# Designing a minibinder against a Treponema peptidase C39-like protein

The starting design is a 64-residue minibinder that rests strands, loops and helices against its target, a peptidase C39-like domain-containing protein from Treponema.

Target sequence: MIDTILKQNSKGMYKDIREVGCFFVSCLTIAQMKEGKTLTVEQYNSLWDEAHKAGYMYERRVLVSDKIINLAFKSLGSSKKAFEVGTDQADFYDWVKSHPDYKKVDACIEKIEQEEGAAYPYHFRVVNKEGELLFDPYSPQVKKGGSERIIWYRIIDKA

Starting binder sequence: METIEVTEESLYYVVIIEKPKGQLSPVTNDYEEGYKSYKELKSKGVNVYFEEMTVKELLKLMGY

Computed backbone of the complex, before any changes:
């Protein structure tokens, strides 16, 4: 199943998704992983448009990531909802472990710093709450030079 | 059709965790939702601020 989740640079994706869509694709990946279902290239493109129209993105940049995850849940026929519960580089592990809802952290996206000389300074990828890589939206996997921040989500399964 | 036109001056609501440096989380363009998130984190003992930001300010704070 995870090997059938599309990468941002898959054939037929909008150019903007292929070039700078790693955060957006990471959001869609979380919903697909949680449902055990996959989205098509056409759905990636349609959700990109929908996210911009809803104000969740501005000029190819994600502003409201949990709502993008929820658009993907809706496209998959799910009643699940994600809620962003935190983000912090400086307090990442201390905050996560000490946070009252730590056991309720269901998904994470990491903003990494790329290695020196890369075309872009940052990249987004799906990790677990221990920081282990679950899915890189780009193929081949982008090399990590450092970690800029982790974003945590709680996912509630209610109709 | 509920299309929202976003500009650099559009307003978003941000819950900033109070640490040595402020961090974004969560962000929404819906005031009621942002305030609810703020209250939830505050009630759990997290030191947080509730801020109104333009898209321009938000992109700068997010490191874009």
């Amino acid at each position: 199943m995870i090997d059938t989740i599309l990468k941002q640079n898959s054939k037929g994706m909008y150019k903007d998704i292929r070039e700078v869509g790693c955060f957006f694709v990471s959001c869609l990946t979380i919903a697909q992983m949680k449902e055990g279902k996959t989205l098509t290239v056409e759905q990636y493109n349609s959700l990109w448009d929908e996210a911009h129209k809803a104000g969740y993105m501005y000029e190819r940049r994600v502003l409201v990531s949990d709502k993008i995850i929820n658009l993907a849940f809706k496209s998959l026929g799910s009643s699940k909802k994600a809620f962003e519960v935190g983000t912090d580089q400086a307090d990442f592990y201390d905050w996560v472990k000490s946070h009252p809802d730590y056991k309720k952290v269901d998904a994470c996206i990491e903003k990494i710093e790329q290695e020196e000389g890369a075309a872009y300074p940052y990249h987004f990828r799906v990790v677990n709450k221990e920081g282990e890589l679950l899915f890189d939206p780009y193929s081949p996997q982008v090399k990590k030079g450092g970690s800029e921040r982790i974003i945590w989500y709680r996912i509630i399964d209610k109709a | 059709m509920e299309t929202i036109e976003v500009t650099e001056e559009s307003l978003y609501y941000v819950v900033i965790i109070e640490k040595p440096k402020g961090q974004l989380s969560p962000v929404t363009n819906d005031y009621e939702e942002g305030y609810k998130s703020y209250k939830e984190l505050k009630s759990k003992g997290v030191n947080v601020y509730f801020e109104e930001m333009t898209v321009k300010e938000l992109l700068k704070l997010m490191g874009y």

The binder's Val6, Glu8, Val55 and Leu59 gather around target Tyr58, while its Tyr12 lies against target Leu63 and Val64. Its N-terminal loop runs past target Lys53, its second strand follows target Glu84 to Asp88, and its Glu33 forms a salt bridge with target Lys67.

All structures and outcomes here are computed from models of the interface, not measured. Each step mutates the parent sequence, meaning the best binder so far, and is compared with it.

## E5N

Q: What does E5N do in the binder's N-terminal loop?

A: Predicted binding is essentially unchanged, so the parent sequence stays. Neither glutamate nor asparagine makes a lasting contact here. Elsewhere, binder Lys19 gains a salt bridge with target Asp88, while the second strand loses some packing.

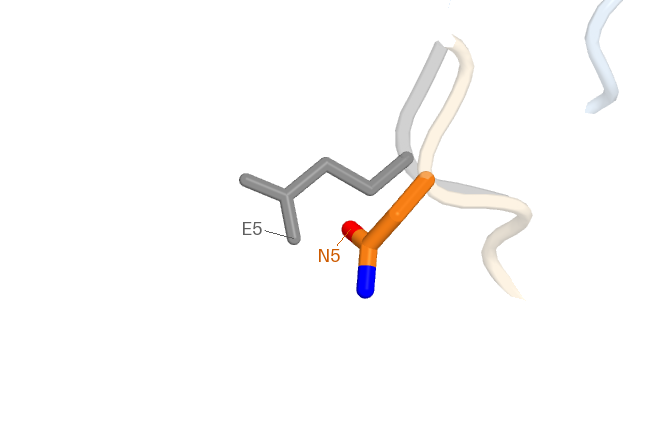
E5N, with the old side chain gray and the new one orange; target residues, blue in other close-ups, are too distant to be drawn. Here and below, any dashes link polar atoms that lie close in one sampled model; the discussion ignores those that don't recur across predictions.

## L24K, N29D and M62V

Q: How do L24K in the second strand, N29D in the following loop and M62V in the second helix fare?

A: They are predicted to weaken binding and are dropped. In the parent sequence, binder Asn29 hydrogen-bonds to the backbone of target Ala54, the backbone of binder Met62 bonds to target Lys111, and binder Leu24 only grazes the surface. The mutant cannot be placed reliably, so its contacts offer no explanation.

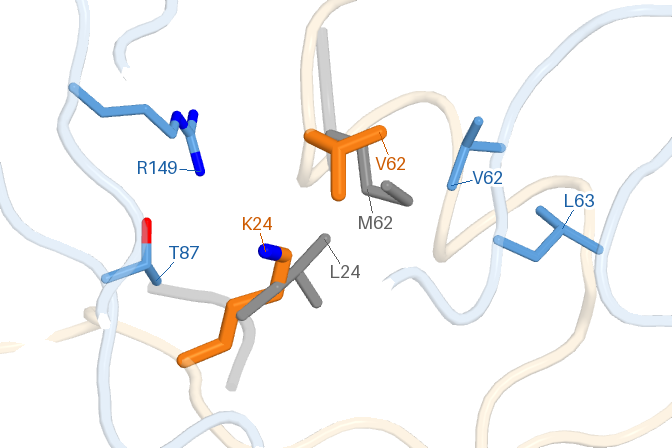
L24K and M62V, with target Val62, Leu63, Thr87 and Arg149.

## L41F and V55T

Q: What follows from L41F in the first helix and V55T in the second?

A: The prediction hardly moves, and neither is kept. Threonine, similar in shape to valine, still rests against target Tyr58. Binder Leu41 only brushes target His99, and phenylalanine finds no stable partner.

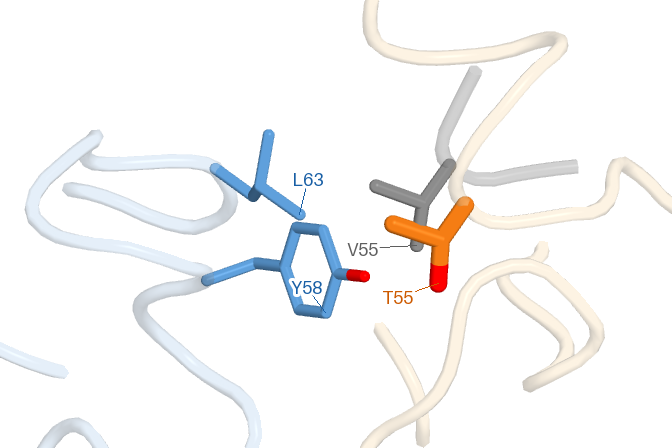
V55T, with target Tyr58 and Leu63.

## E8L and K19M

Q: What happens when E8L and K19M replace charged side chains with nonpolar ones?

A: The design is predicted to bind more tightly and becomes the parent sequence. Binder Leu8 keeps the loop's contact with target Tyr58. In the binder's first strand, Met19 settles against target Trp95 and His99, where lysine scarcely reaches the tryptophan. Nonpolar chains plausibly suit these rings, but neither mutation is tested alone.

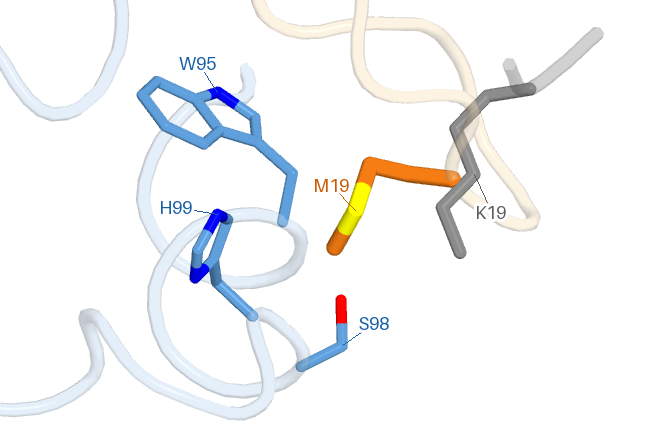
K19M, with the old binder laid onto the new pose beside target Trp95, Ser98 and His99.

## L8E, M19T and Q23I

Q: What comes of the reversal L8E together with M19T and Q23I?

A: Binding is predicted to stay about level, and the parent sequence stands. Binder Glu8 has little contact with target Tyr58, and binder Thr19 holds target Trp95 but not His99. Binder Ile23 remains marginal. New packing by the binder's Leu24, Leu58 and Leu59 may offset the losses.

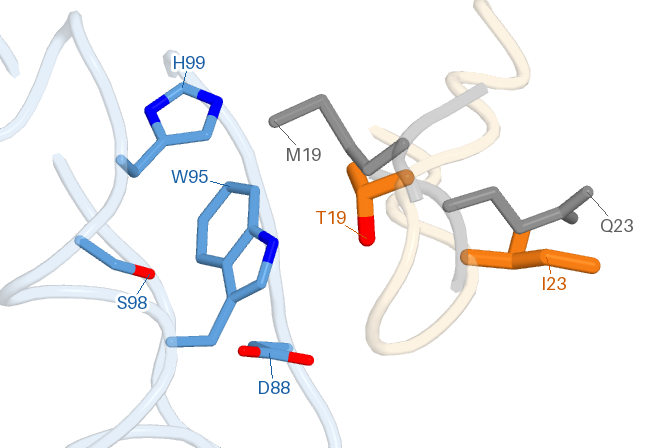
M19T and Q23I, with target Asp88, Trp95, Ser98 and His99.

## I4L and Y64E

Q: How do the binder's terminal loops respond to I4L and Y64E?

A: This step is a predicted loss and is discarded. Binder Leu4 lacks isoleucine's backbone hydrogen bond with target Lys53 and its packing against target Ala54 and Gly55. Binder Glu64 forms a salt bridge with target Arg61, but gives up tyrosine's packing there and its bond to the backbone of target Val62. The new charge pair apparently cannot cover the combined cost.

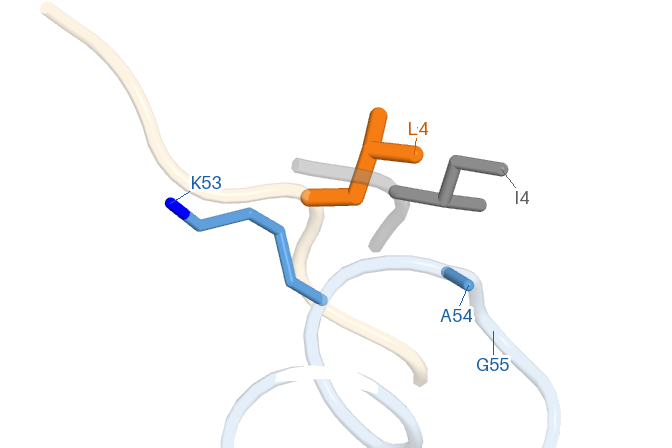
I4L, with target Lys53, Ala54 and Gly55.

## L24H, S25H and L41D

Q: What is the effect of L24H and S25H in the second strand, with L41D in the first helix?

A: No clear change is predicted, so none is retained. Binder His24 keeps leucine's contacts with target Gly86 and Trp95, and trades target His99 for packing and a hydrogen bond at target Thr87. Binder His25 also leans on that threonine, while binder Asp41 loses leucine's contact with target Tyr102. These shifts may cancel.

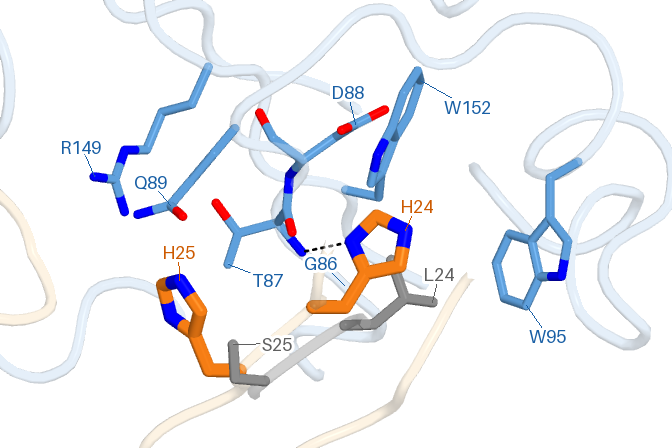
L24H and S25H, with target residues including Gly86, Thr87 and Trp95.

## L61V

Q: Does L61V, late in the second helix, matter?

A: It is predicted to be neutral and is not kept. Leucine only skims target Arg149 and valine makes no persistent contact, so there seems little to lose.

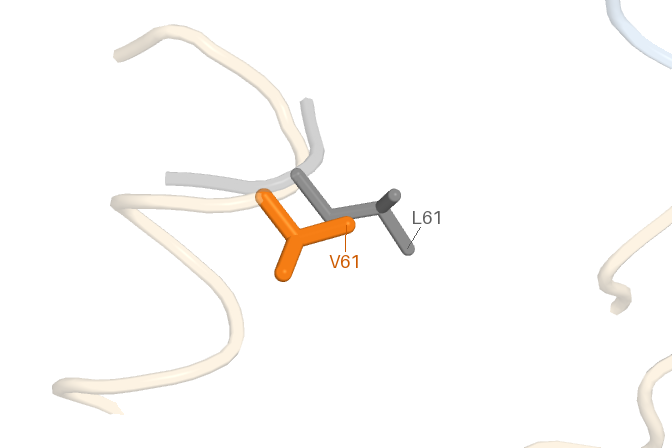
L61V, with no target residue near enough to be drawn.

## L24I, E33W and L59Y

Q: How does the binder fare with L24I, E33W and L59Y?

A: It is predicted to bind more weakly, and the parent sequence stays. Binder Ile24 keeps target Gly86 but loses target Trp95 and His99. Binder Trp33 exchanges the salt bridge to target Lys67 for contact with target Phe83. Either could outweigh the wider reach of binder Tyr59, which adds target Arg61, Leu63 and a bond to the backbone of target Tyr58.

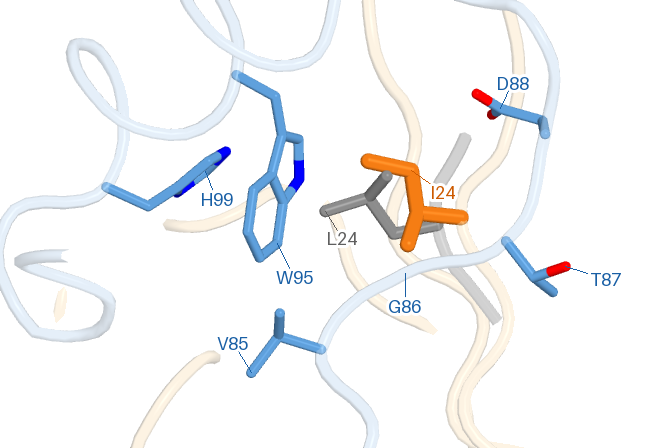
L24I, with target residues including Gly86, Trp95 and His99.

## P26S

Q: What does P26S do in the second strand?

A: It is predicted to strengthen binding and is carried forward. Serine keeps proline's contact with target Glu84 but not target Val85. Neighboring binder Ser25 gains a backbone-to-backbone hydrogen bond with target Thr87, and binder Leu58 meets target Leu63. Proline's ring restricts the backbone, so removing it may let the strand pair better with the target's.

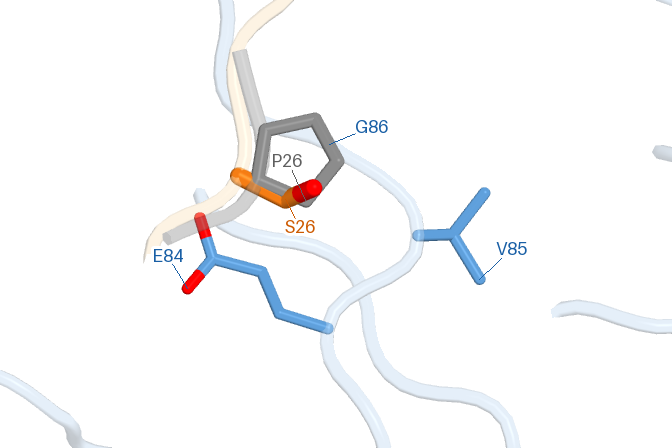
P26S, with target Glu84, Val85 and Gly86.

## M19S

Q: What if M19S shortens this first-strand side chain?

A: Predicted binding holds steady, and methionine stays. Serine still touches target Trp95, suggesting that a long nonpolar chain is not essential here.

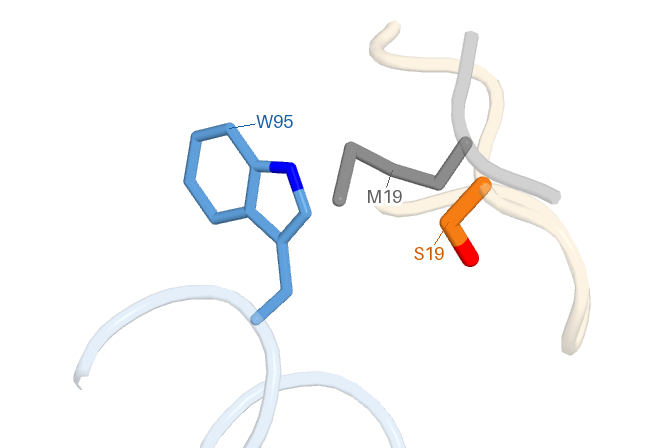
M19S, with target Trp95.

## E5N and S37R

Q: What happens when E5N returns alongside S37R in the first helix?

A: The pair gives a predicted gain and enters the parent sequence. Binder Asn5 still has no steady partner, while binder Arg37 just reaches target Glu84. The binder's Met1 and Tyr64 add packing against target Lys53 and Val62, respectively. E5N alone is neutral in the starting design, so charge attraction by the arginine may contribute, though such faint contact explains little.

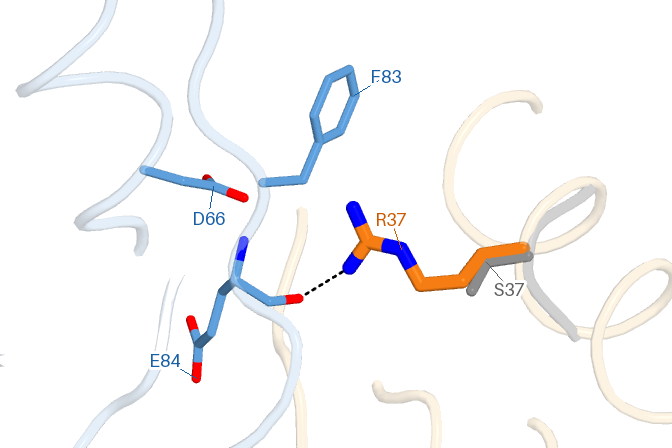
S37R, with target Asp66, Phe83 and Glu84.

## L24E

Q: How does the second strand take L24E?

A: The predicted loss is large, and leucine stays. Binder Leu24 nestles against target Asp88, Trp95 and Trp152, whereas glutamate contacts target Gly86 and Trp95. Partly burying a negative charge among aromatic rings and near an aspartate is probably costly. Histidine, tolerated in an earlier combination, can remain uncharged.

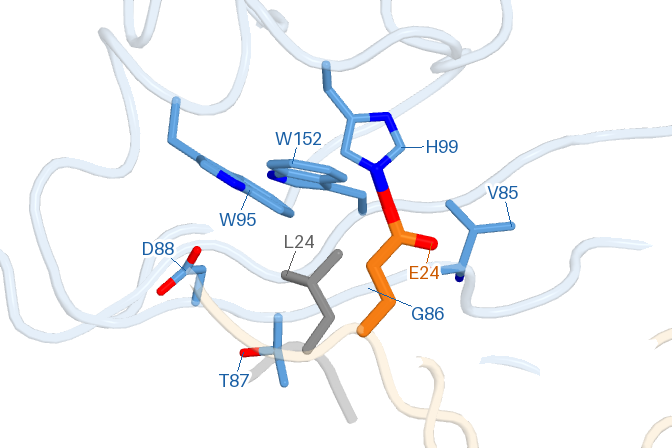
L24E, with target residues including Gly86, Asp88, Trp95 and Trp152.

## T3Y, I4R and Y31K

Q: What results from T3Y and I4R in the N-terminal loop, with Y31K in the first helix?

A: Together they are predicted to strengthen binding, and all are kept. Where threonine meets only target Lys53, binder Tyr3 lies along target Asp49, His52 and Lys53 and hydrogen-bonds to the aspartate. Binder Asn5 now bonds to the backbone of target His52 and Lys53. Binder Arg4 gives up isoleucine's contacts, and position 31 remains off the interface. The loop seems to find a new grip on this target helix, though no mutation is isolated.

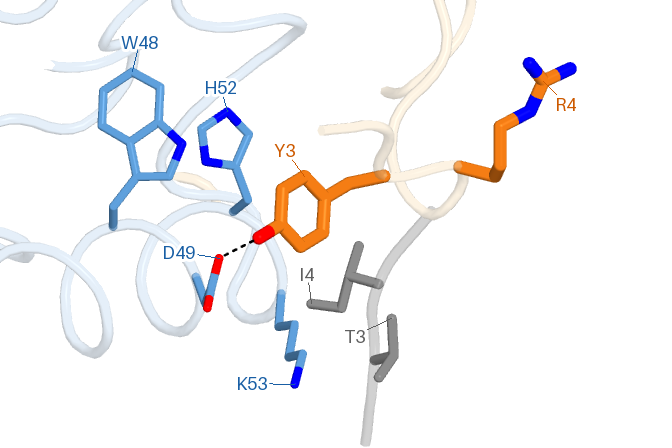
T3Y and I4R, with the old binder laid onto the new pose beside target Trp48, Asp49, His52 and Lys53.

## Y3V and M19S

Q: What do the smaller side chains of Y3V and M19S bring?

A: Weaker binding is predicted, so both are dropped. Binder Val3 and Asn5 lose hold of the target helix, and binder Ser19 lacks methionine's contacts with target Trp95 and His99. Since M19S alone is neutral in an earlier parent sequence, the missing tyrosine is the likelier cause.

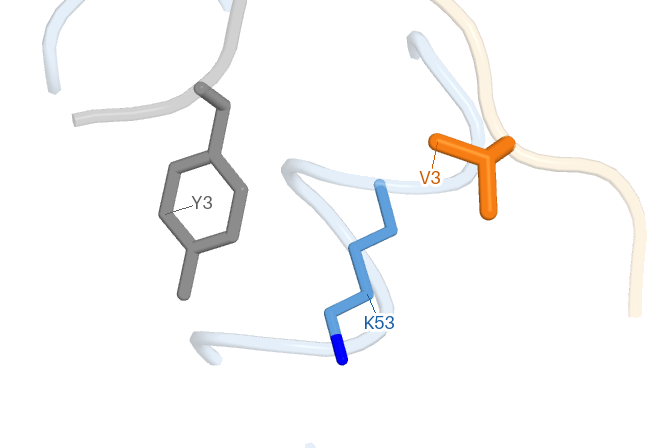
Y3V, with the old binder laid onto the new pose beside target Lys53.

## I17L and E33W

Q: How does I17L in the first strand combine with E33W?

A: The result is a predicted loss, and the parent sequence stands. Binder position 17 has little or no contact either way. Binder Trp33 again meets target Phe83 at the expense of the salt bridge with target Lys67, suggesting that the charge pair is worth more.

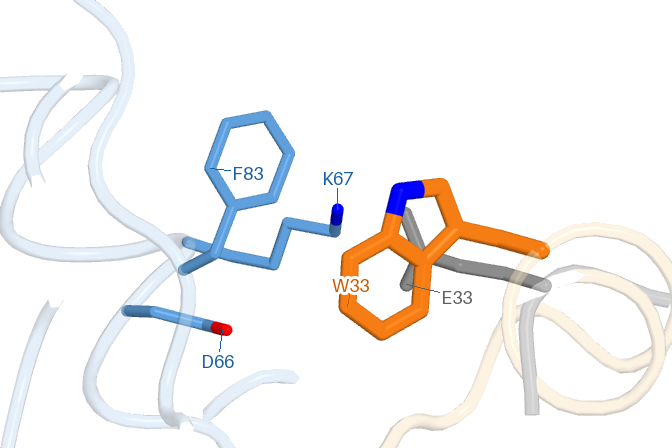
E33W, with target Asp66, Lys67 and Phe83.

## N5K and M62F

Q: What do N5K and M62F do at opposite ends of the chain?

A: The mutant is predicted to bind far more weakly and is discarded. Binder Lys5 loses asparagine's hydrogen bonds to the target helix. Binder Phe62 loses methionine's packing against target Leu63 and its backbone bonds to target Lys111 and Arg149. The rigid ring may fit poorly where flexible methionine sits, but the two effects cannot be separated.

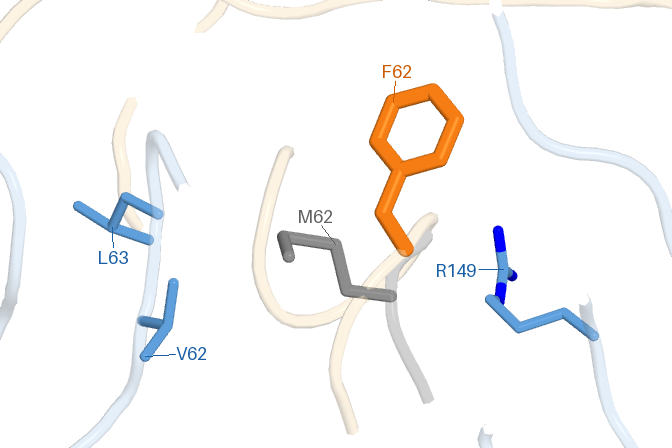
M62F, with target Val62, Leu63 and Arg149.

## Y3T and Q23E

Q: What about the reversal Y3T with Q23E in the second strand?

A: This step is predicted to weaken binding and is not kept. Binder Thr3 makes none of tyrosine's contacts, and binder Asn5 again lets go of target His52 and Lys53. Binder Glu23, like glutamine, only grazes target Thr87 and Asp88. This points to the lost tyrosine, although repulsion from the aspartate remains possible.

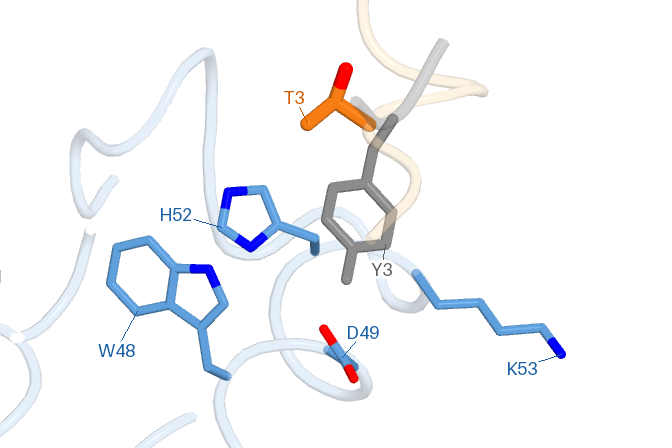
Y3T, with target Trp48, Asp49, His52 and Lys53.

## T3Y, I4R, E5N, E8L, K19M, P26S, Y31K and S37R together

The best design carries these mutations. It is predicted to bind far more tightly than the start, with a confidently modelled interface.

Final binder sequence: MEYRNVTLESLYYVVIIEMPKGQLSSVTNDKEEGYKRYKELKSKGVNVYFEEMTVKELLKLMGY

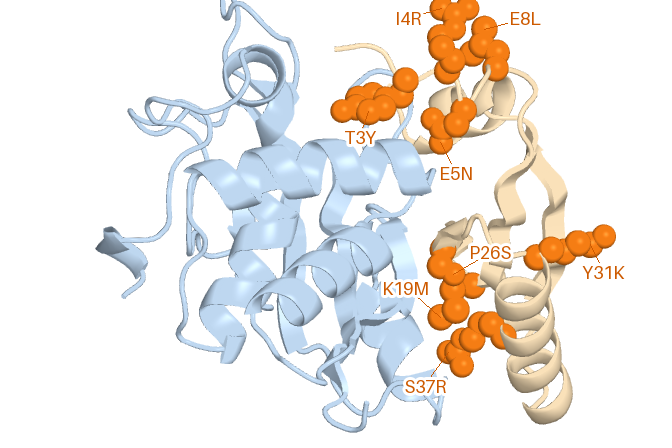
The final complex, with the target pale blue, the binder pale orange and side chains that differ from the start as orange spheres.

## What this target wants from a binder

The predictions favor a nonpolar core, with binder Val6, Leu8, Val55 and Leu59 around target Tyr58, and binder Tyr12, Leu58 and Met62 against target Leu63. Beside it, they favor side chains that both pack and hydrogen-bond: binder Tyr3 and Asn5 along target Asp49 to Lys53, and binder Tyr64 at target Arg61 and Val62.

Near target Trp95, they favor an uncharged residue such as leucine at binder position 24, while position 19 is more forgiving. Serine is preferred to proline at binder position 26, and glutamate at binder position 33 supplies a partner for target Lys67.

The clearest thing to avoid is a negative charge at binder position 24. On the less direct evidence of combined mutations, the predictions also disfavor shrinking the binder's Tyr3, or giving it Lys5, Trp33, Phe62 or Glu64.